# Fitting a minibinder to a Lachnospiraceae protein-tyrosine-phosphatase

This site on a Lachnospiraceae protein-tyrosine-phosphatase sets acidic side chains and exposed backbone beside prolines and aromatic rings. A binder must cover the nonpolar surfaces while finding partners for the polar groups it takes out of water.

Target sequence: MIKILFVCHGSICRSPMAKYVLQDMVEKRGLAHRYRIDCAAMTYEEIGNPVYPPVRQVLNQHGISCDGYAARHVREEDYTDFDYIIGMDAENMRDLARAFGNDPAGKCCRLLDFTDDPRDIADPWYTRRFNYCYEDVKRGCEELLRKTEGEN

Starting minibinder, 88 residues: MKLSRSEVKRLARRIHSKAYMFLYDEGVAMELYAKDPEEAFNQLKEFIKKKGFSEEFRERLREKLIDYVEEYIPKDYEAALKMVEELL

Structure prediction before any mutation:
């Protein structure tokens, strides 16, 4: 069982997008039983809210449902419970370092660090570029999955 | 007590997000261009005013927002409630 936690600022845009995109990928490949995928917020700003409407629209356009989702805050036990803890940008990485004692087990990285083009995924709540965000998230999830499955 | 600018922006974002999600779930199409929490709140406020929703619809939105504030924003309940009323 590979346990993956995505985090971002509010957990209504980037991290749930990553959660549901990766979940869809593993399901389509018959790998769902090998993975536990969740997401959480580094702030309290959106707790209890579902996925942000433009993100739901992008996911729906790709046949991905996010019904029943409610944003939660990251918990202290998440560090022990997950094998990978994946942020979206430098702010998330600073928040993770603060929350988890400078990441002593080395579990934290950015989603696009798995790709040939490591960089931040900007918060689409502010950029309004939801399709760009989806493409970045999809590419990061593809490379993450290649690493966890293709390297035996 | 008076809220700081940052506290006002955080509340505006939270109320805006919940209201926007309610509208989406009700099948109401809205395109949001504002990139600042207070501007996003005001854009939604003007949209609701212009759209002319029924009293029943507005009351359902009010109830959903109040439930959200009670469950998730109890510390700033009175300020959040004022923003809910301002939105509607």
């Amino acid at each position: 069982m590979i346990k993956i936690l995505f985090v971002c600022h509010g957990s209504i845009c980037r991290s749930p997008m990553a959660k549901y995109v990766l979940q869809d990928m593993v399901e389509k490949r018959g790998l769902a039983h090998r993975y536990r995928i969740d997401c959480a917020a580094m702030t309290y700003e959106e707790i209890g809210n579902p996925v942000y409407p433009p993100v739901r629209q992008v996911l729906n356009q790709h046949g991905i449902s996010c019904d029943g989702y409610a944003a939660r805050h990251v918990r202290e036990e998440d560090y022990t419970d997950f094998d990978y803890i994946i942020g979206m940008d430098a702010e998330n990485m600073r928040d993770l370092a603060r929350a988890f004692g400078n990441d002593p087990a080395g579990k934290c990285c950015r989603l696009l660090d798995f790709t040939d083009d490591p960089r931040d995924i900007a918060d689409p709540w502010y950029t309004r570029r939801f399709n760009y965000c989806y493409e970045d998230v999809k590419r990061g999830c593809e490379e993450l999955l290649r690493k966890t499955e293709g390297e035996n | 007590m008076k809220l700081s600018r940052s506290e006002v922006k955080r509340l505006a974002r939270r109320i805006h997000s919940k209201a926007y999600m309610f509208l989406y779930d009700e099948g109401v199409a809205m395109e949001l261009y504002a990139k600042d929490p207070e501007e996003a709140f005001n854009q939604l406020k003007e949209f609701i005013k212009k759209k002319g929703f029924s009293e029943e619809f507005r009351e359902r939105l009010r109830e959903k927002l109040i439930d959200y504030v009670e469950e998730y924003i109890p510390k700033d309940y009175e300020a959040a409630l004022k923003m809910v009323e301002e939105l509607l």

Every structure and binding effect described here is computed rather than measured. Each candidate is made from the working design, the best so far, and compared with it. Edited positions always belong to the binder.

## Y20F, E31N and P37L

Y20 in helix 1 rests against target Y52, P53 and P54. Loop residue E31 has no steady partner, and P37 in helix 2 meets target W125.

The predicted effect on binding is unfavorable, and the starting design stays. The candidate cannot be placed reliably, so contacts offer no explanation.

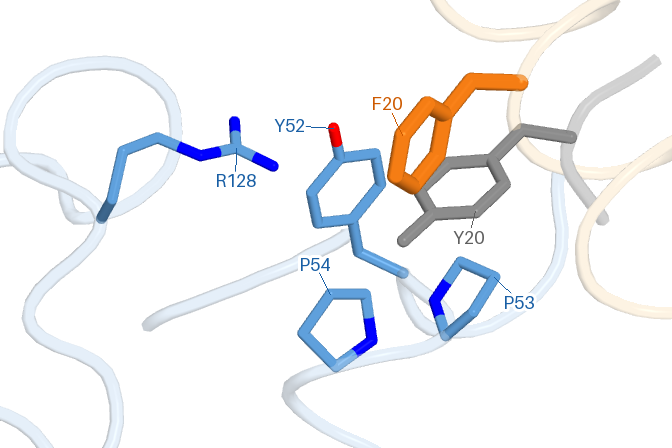
Y20F beside target Y52, P53 and P54, with the old side chain gray, the new one orange and target residues blue. The close-ups each come from a single predicted structure, whose polar contacts are dashed; some don't hold up in repeat predictions, and the text doesn't count them.

## H16M and D25H

In helix 1, H16 hydrogen-bonds to target Y52 and lies against W125, while D25 forms a salt bridge with target R56.

Predicted binding moves downward, and the edits are dropped. The pose is uncertain, but giving up both polar pairings is a plausible cost.

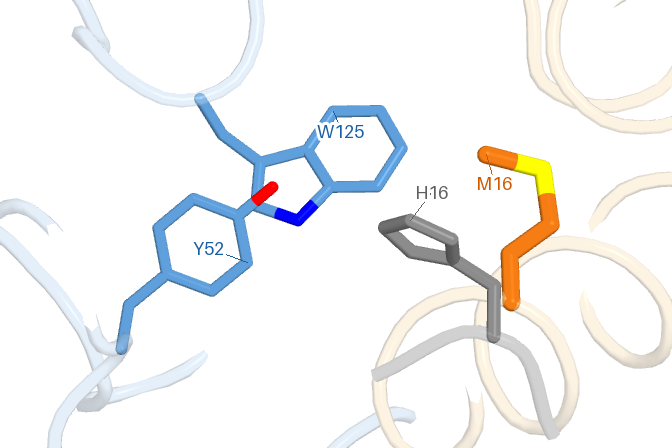
H16M beside target Y52 and W125.

## M21V, Y24W and D25Q

M21 nestles among target I12, N49, P50, Y52 and P53. Y24 touches target P53 and R56 and hydrogen-bonds to N60, while D25 pairs with target R56.

This candidate is predicted to grip about as firmly as the working design, which stays. V21 reaches only target P50 and P53, W24 keeps the packing without the hydrogen bond, and Q25 has no steady partner. A new hydrogen bond from binder Y68 to target N49 may offset the losses.

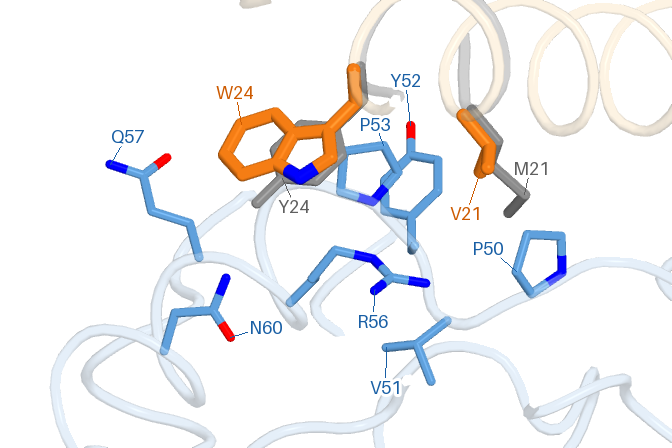
M21V and Y24W near target P50, P53, R56 and N60.

## Y20F and Y68Q

Y20 covers target Y52, P53 and P54, and Y68 in helix 3 leans on target N49.

The predicted effect is strongly favorable, making this the working design. F20 lies against target Y52 and P54, Q68 grazes target N49, and binder R14 gains a hydrogen bond to the backbone of target I47. Removing a hydroxyl may suit this ring-lined patch, but Y20F also appears in the first, unfavorable candidate, so the accompanying edits matter.

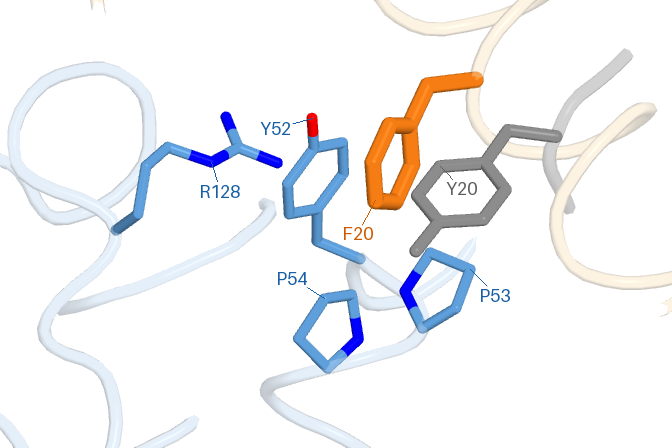
Y20F among target Y52, P53, P54 and R128.

## M21L and Y33M

M21 now contacts target N49, P50, Y52 and P53, and loop residue Y33 rests on target Y126 and T127.

Predicted binding falls sharply, and neither edit is kept. No reliable pose emerges. Because an earlier candidate tolerates valine at 21, the loss may reflect leucine's particular shape or the missing ring at 33.

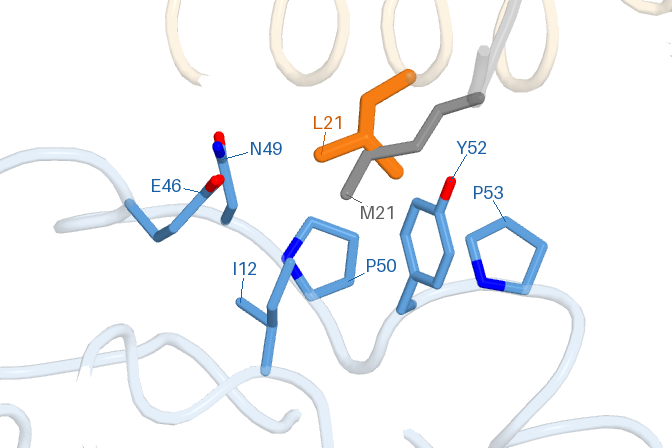
M21L near target N49, P50, Y52 and P53.

## R13K, S17Q and L32V

R13 forms salt bridges with target E46 and D123 and touches H9, E45 and W125. S17 hydrogen-bonds to target E46 and W125, and L32 skims target R128.

The modelled grip is far weaker, and the candidate is set aside. Its placement is unresolved, but lysine may not span the acids as arginine does, and glutamine may crowd serine's space.

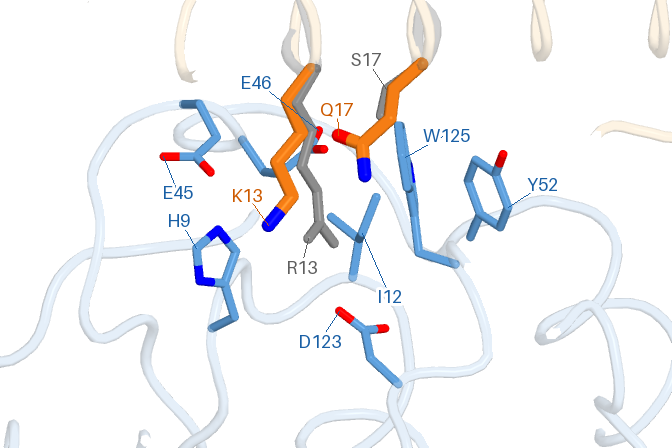
R13K and S17Q, laid onto the earlier design's pose, near target E46, D123 and W125.

## E31N, P37L and E70K

P37 now sits against target Y126. Neither E31 nor E70, in helix 3, has a steady target contact.

The predicted effect is favorable, and all three edits carry forward. L37 meets target W125, N31 brushes target R128, and binder A34 gains a backbone-to-backbone hydrogen bond with target Y126. Replacing proline may free the backbone while covering the tryptophan. E31N and P37L also belong to the first candidate, so any benefit seems to depend on context.

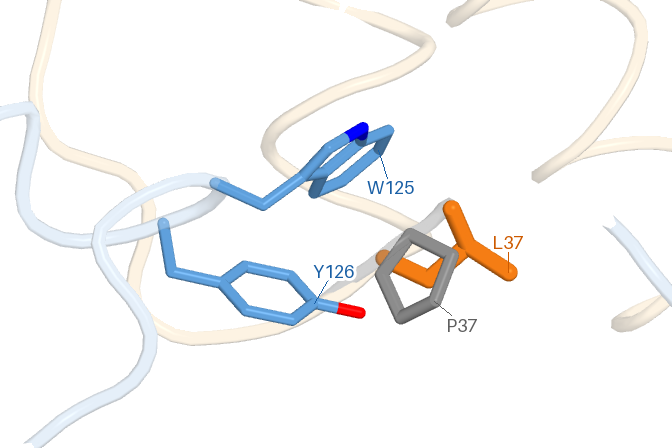
P37L beside target W125 and Y126.

## R13F, M21Y and D25W

R13 bridges target E46 and D123, M21 covers the patch around target P50, and D25 only grazes target R56.

Predicted binding drops steeply, leaving the working design unchanged. There is no dependable pose; the new rings remove charges and may overcrowd the face of helix 1.

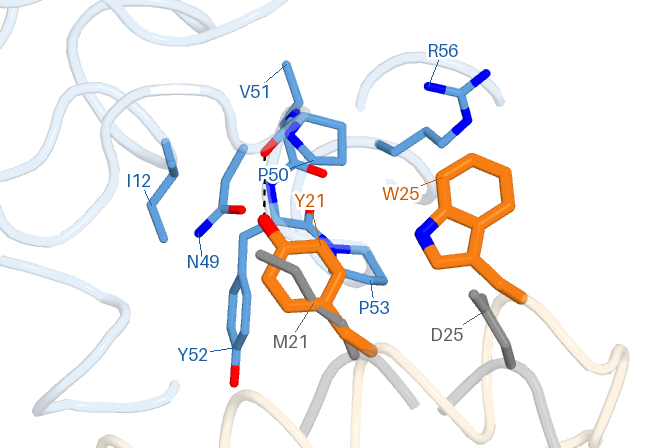
M21Y and D25W near target P50, Y52, P53 and R56.

## S17N and Y24F

S17 hydrogen-bonds to target E46 and W125. Y24 now lies over target P53 and P54 and hydrogen-bonds to Q57.

This binder is predicted to hold far less firmly and is discarded. Its pose is uncertain. Phenylalanine lacks the hydroxyl, but so does the tryptophan tolerated earlier, which casts some suspicion on enlarging S17.

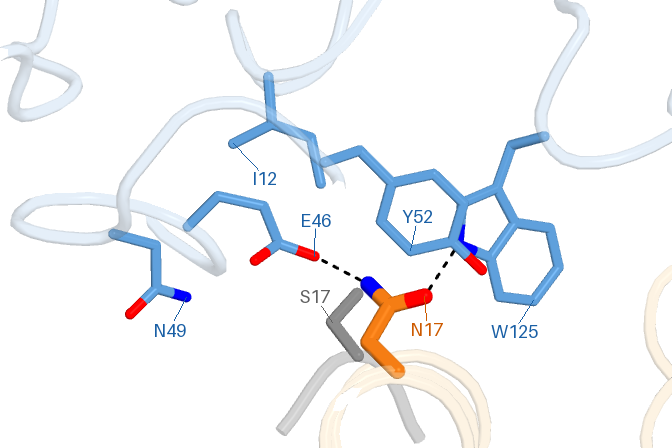
S17N near target E46, N49 and W125.

## R14S, Y24E and N31Q

R14 hydrogen-bonds to the backbone of target E45 and I47. Y24 meets target P53, P54 and Q57, and N31 brushes target R128.

The computed effect is strongly unfavorable, so nothing carries forward. No pose is trustworthy, though serine is probably too short to reach that backbone, and glutamate makes a poor cover for prolines.

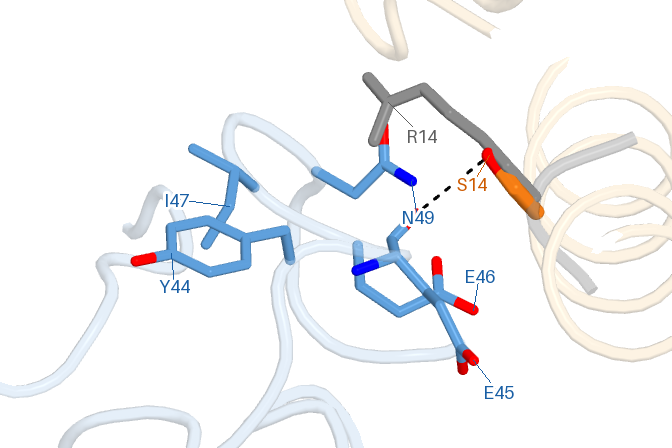
R14S near target E45, I47 and N49.

## R14L, K18E and L37M

R14 holds the backbone of target E45 and I47, K18 hydrogen-bonds to target N49, and L37 touches target W125.

Predicted binding moves far downward, and the edits are dropped. The complex is unresolved. Leucine's side chain cannot donate hydrogen bonds, and the target's acidic loop may repel the new glutamate.

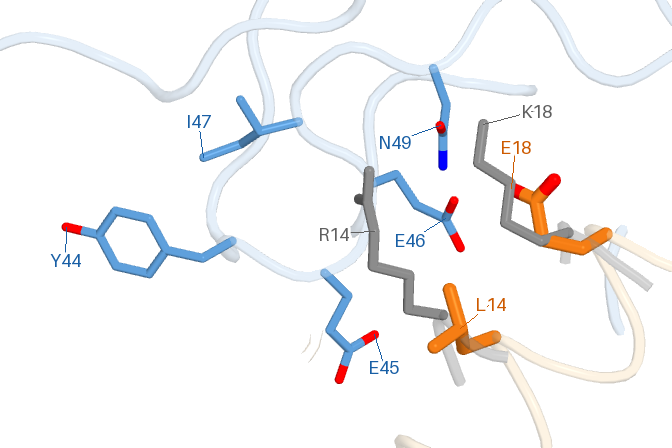
R14L and K18E near target E45, E46, I47 and N49.

## D25P, N31Q and L32A

All three make only glancing contacts: D25 with target R56, N31 with target R128, and L32 with target Y126 and R128.

The expected grip is much looser, and the working design stays. With no reliable pose, one guess is that proline distorts helix 1, since it cannot donate a backbone hydrogen bond.

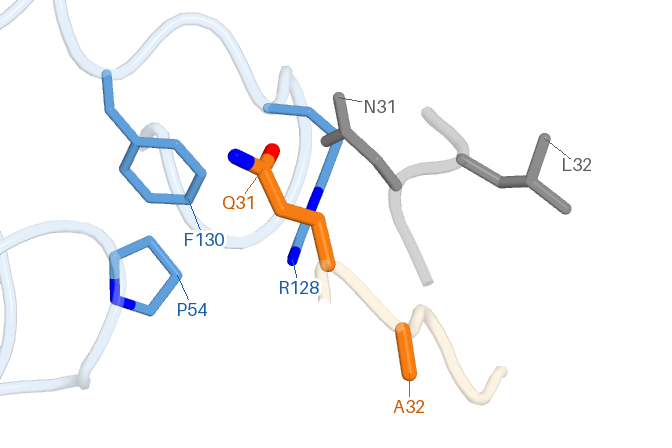
N31Q and L32A near target P54, R128 and F130.

## L32E, Q43N and A80L

L32 skims target Y126 and R128. Q43 in helix 2 and A80 in helix 4 have no steady target partners.

The predicted effect is favorable, and this becomes the working design. E32 keeps the same light contacts, while binder Y72 shifts from target E45 to I47. Glutamate may complement target R128, but no salt bridge appears, and the contacts do not clearly explain the gain.

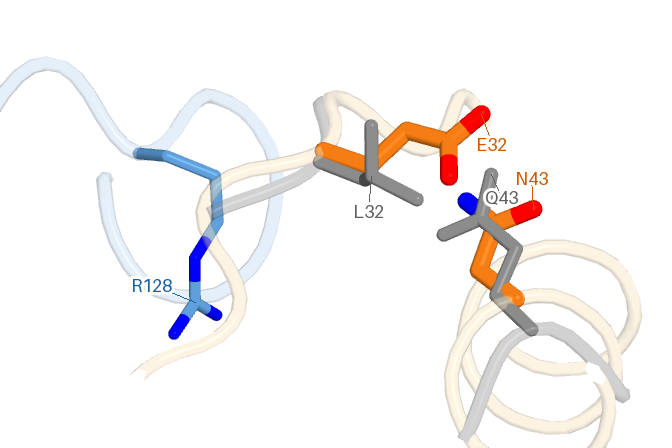
L32E and Q43N with target R128.

## R13N, H16M and K18H

R13 pairs with target E46 and D123 and hydrogen-bonds to H9. H16 lies against target W125, and K18 hydrogen-bonds to target N49.

Predicted binding declines sharply, and the candidate is rejected. It cannot be placed with confidence; shorter, largely neutral residues at 13 and 18 probably serve this acidic region poorly.

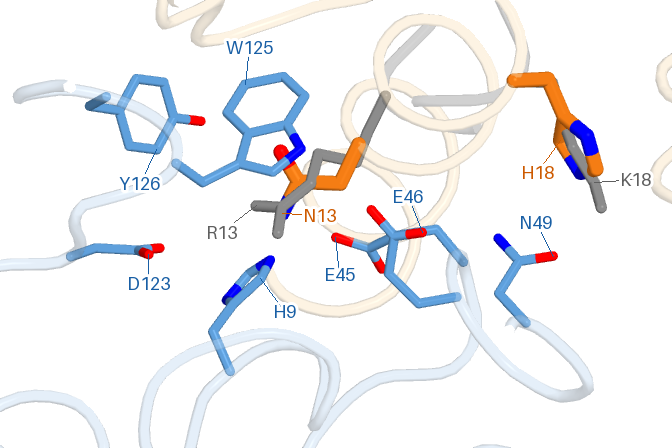
R13N and K18H, laid onto the earlier design's pose, near target E46, N49 and D123.

## K18V, N31P and Y72L

K18 hydrogen-bonds to target N49, N31 grazes target R128, and loop residue Y72 rests on target I47.

The modelled hold is far weaker, so the edits are dropped. V18 has no steady partner, P31 still grazes target R128, and L72 only skims target Y44 and E45. Losing both the hydrogen bond and the ring's packing likely loosens this edge.

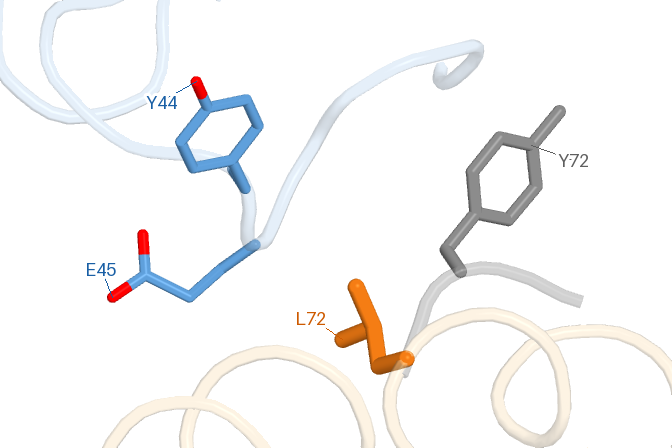
Y72L near target Y44 and E45, with the old binder laid onto the new pose.

## Y24D, N31P and L37P

Y24 contacts target P53, P54 and Q57, N31 brushes target R128, and L37 covers target W125.

The predicted effect is strongly unfavorable, and the working design stands. No clear pose results. Aspartate probably cannot replace a ring over the target's prolines, and the binder's new prolines may strain its loop.

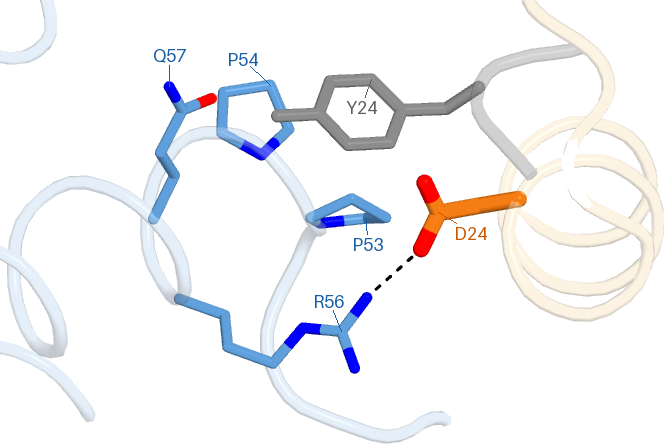
Y24D near target P53, P54 and Q57.

## R10E and H16Y

In helix 1, R10 lies against target E45 and H16 against target W125.

Predicted binding heads steeply downward, and neither edit stays. E10 scarcely reaches target E45, while Y16 keeps its packing and adds a hydrogen bond to target R128. Binder R14 and S17 lose hydrogen bonds to target I47 and W125, respectively. Charge repulsion or the larger ring may displace the helix.

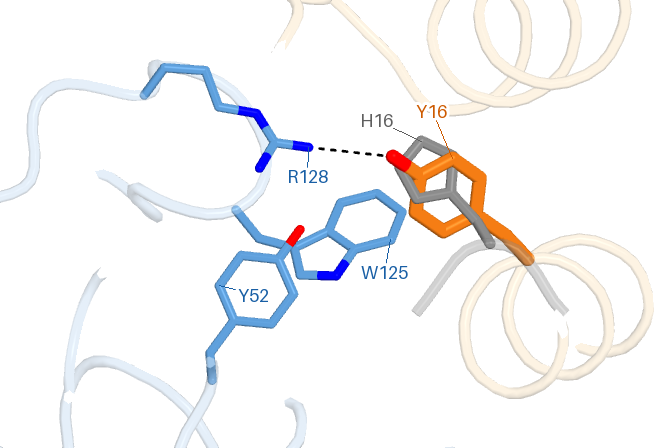
H16Y beside target Y52, W125 and R128.

## K18V and F20W

K18 hydrogen-bonds to target N49, and F20 sits among target Y52, P54 and R128.

This candidate is predicted to grip far less firmly and is not kept. W20 adds contact with target P53, but V18 merely brushes target N49. The lost hydrogen bond is a plausible cause, as every candidate replacing K18 fares badly, though tryptophan's bulk may contribute.

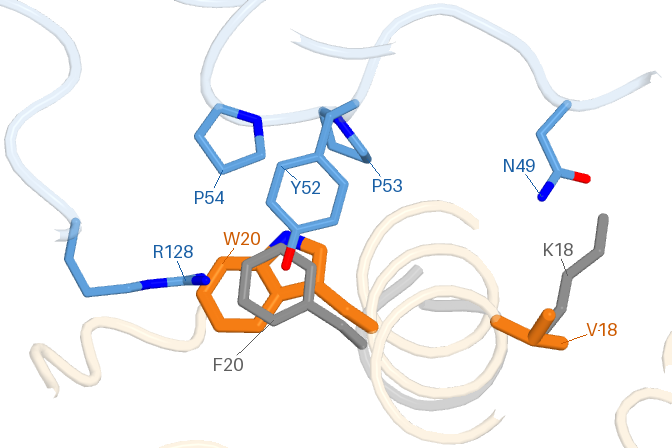
F20W and K18V near target N49, Y52, P54 and R128.

## Y33L, A34I and L37F

Y33 touches target T127, A34 shares a backbone hydrogen bond with target Y126, and L37 meets target W125.

The computed effect is strongly unfavorable, and the edits are discarded. The pose is uncertain, but extra bulk at 34 and 37 may hold the backbones apart.

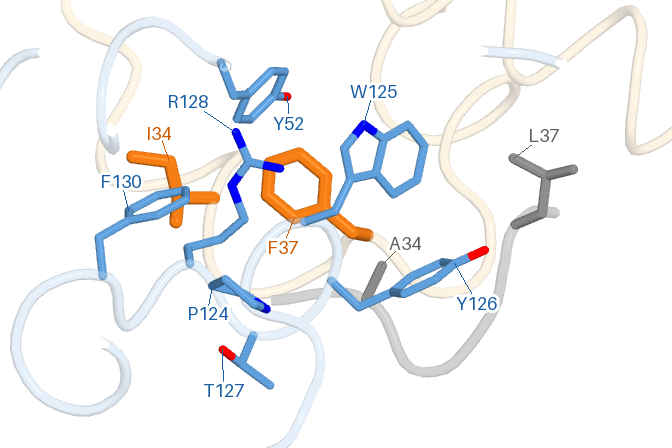
L37F and A34I, laid onto the earlier design's pose, near target W125, Y126 and T127.

## The final design

The best design overall carries Y20F, E31N, L32E, P37L, Q43N, Y68Q, E70K and A80L. It is predicted to bind far better than the start, with a confidently modelled interface.

Final sequence: MKLSRSEVKRLARRIHSKAFMFLYDEGVAMNEYAKDLEEAFNNLKEFIKKKGFSEEFRERLREKLIDQVKEYIPKDYEALLKMVEELL

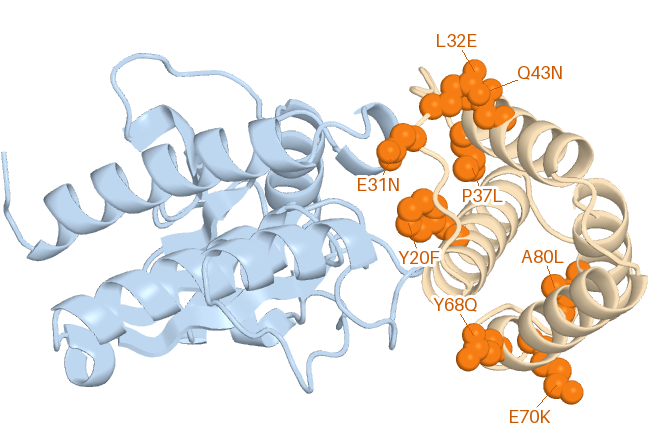
The final complex, with the target pale blue, the binder pale orange and side chains that differ from the start as orange spheres.

## What this target wants

Because the edits come in groups, preferences at single positions are inferences. The predictions favor a positive, hydrogen-bonding stretch of helix 1: R10 beside target E45, R13 between target E46 and D123, R14 on the backbone of target E45 and I47, and K18 at target N49. Small, polar S17 fits by target E46 and W125, with H16 against that tryptophan.

Further along, they favor nonpolar cover from binder F20, M21 and an aromatic residue at 24 over target P50, Y52, P53 and P54. Binder Y33, a small A34 and L37 suit the target loop from W125 to T127.

The predictions discourage removing or reversing positive charge near the acidic loop, enlarging positions 17 or 34, placing acids at 24, and introducing prolines at 25, 31 or 37.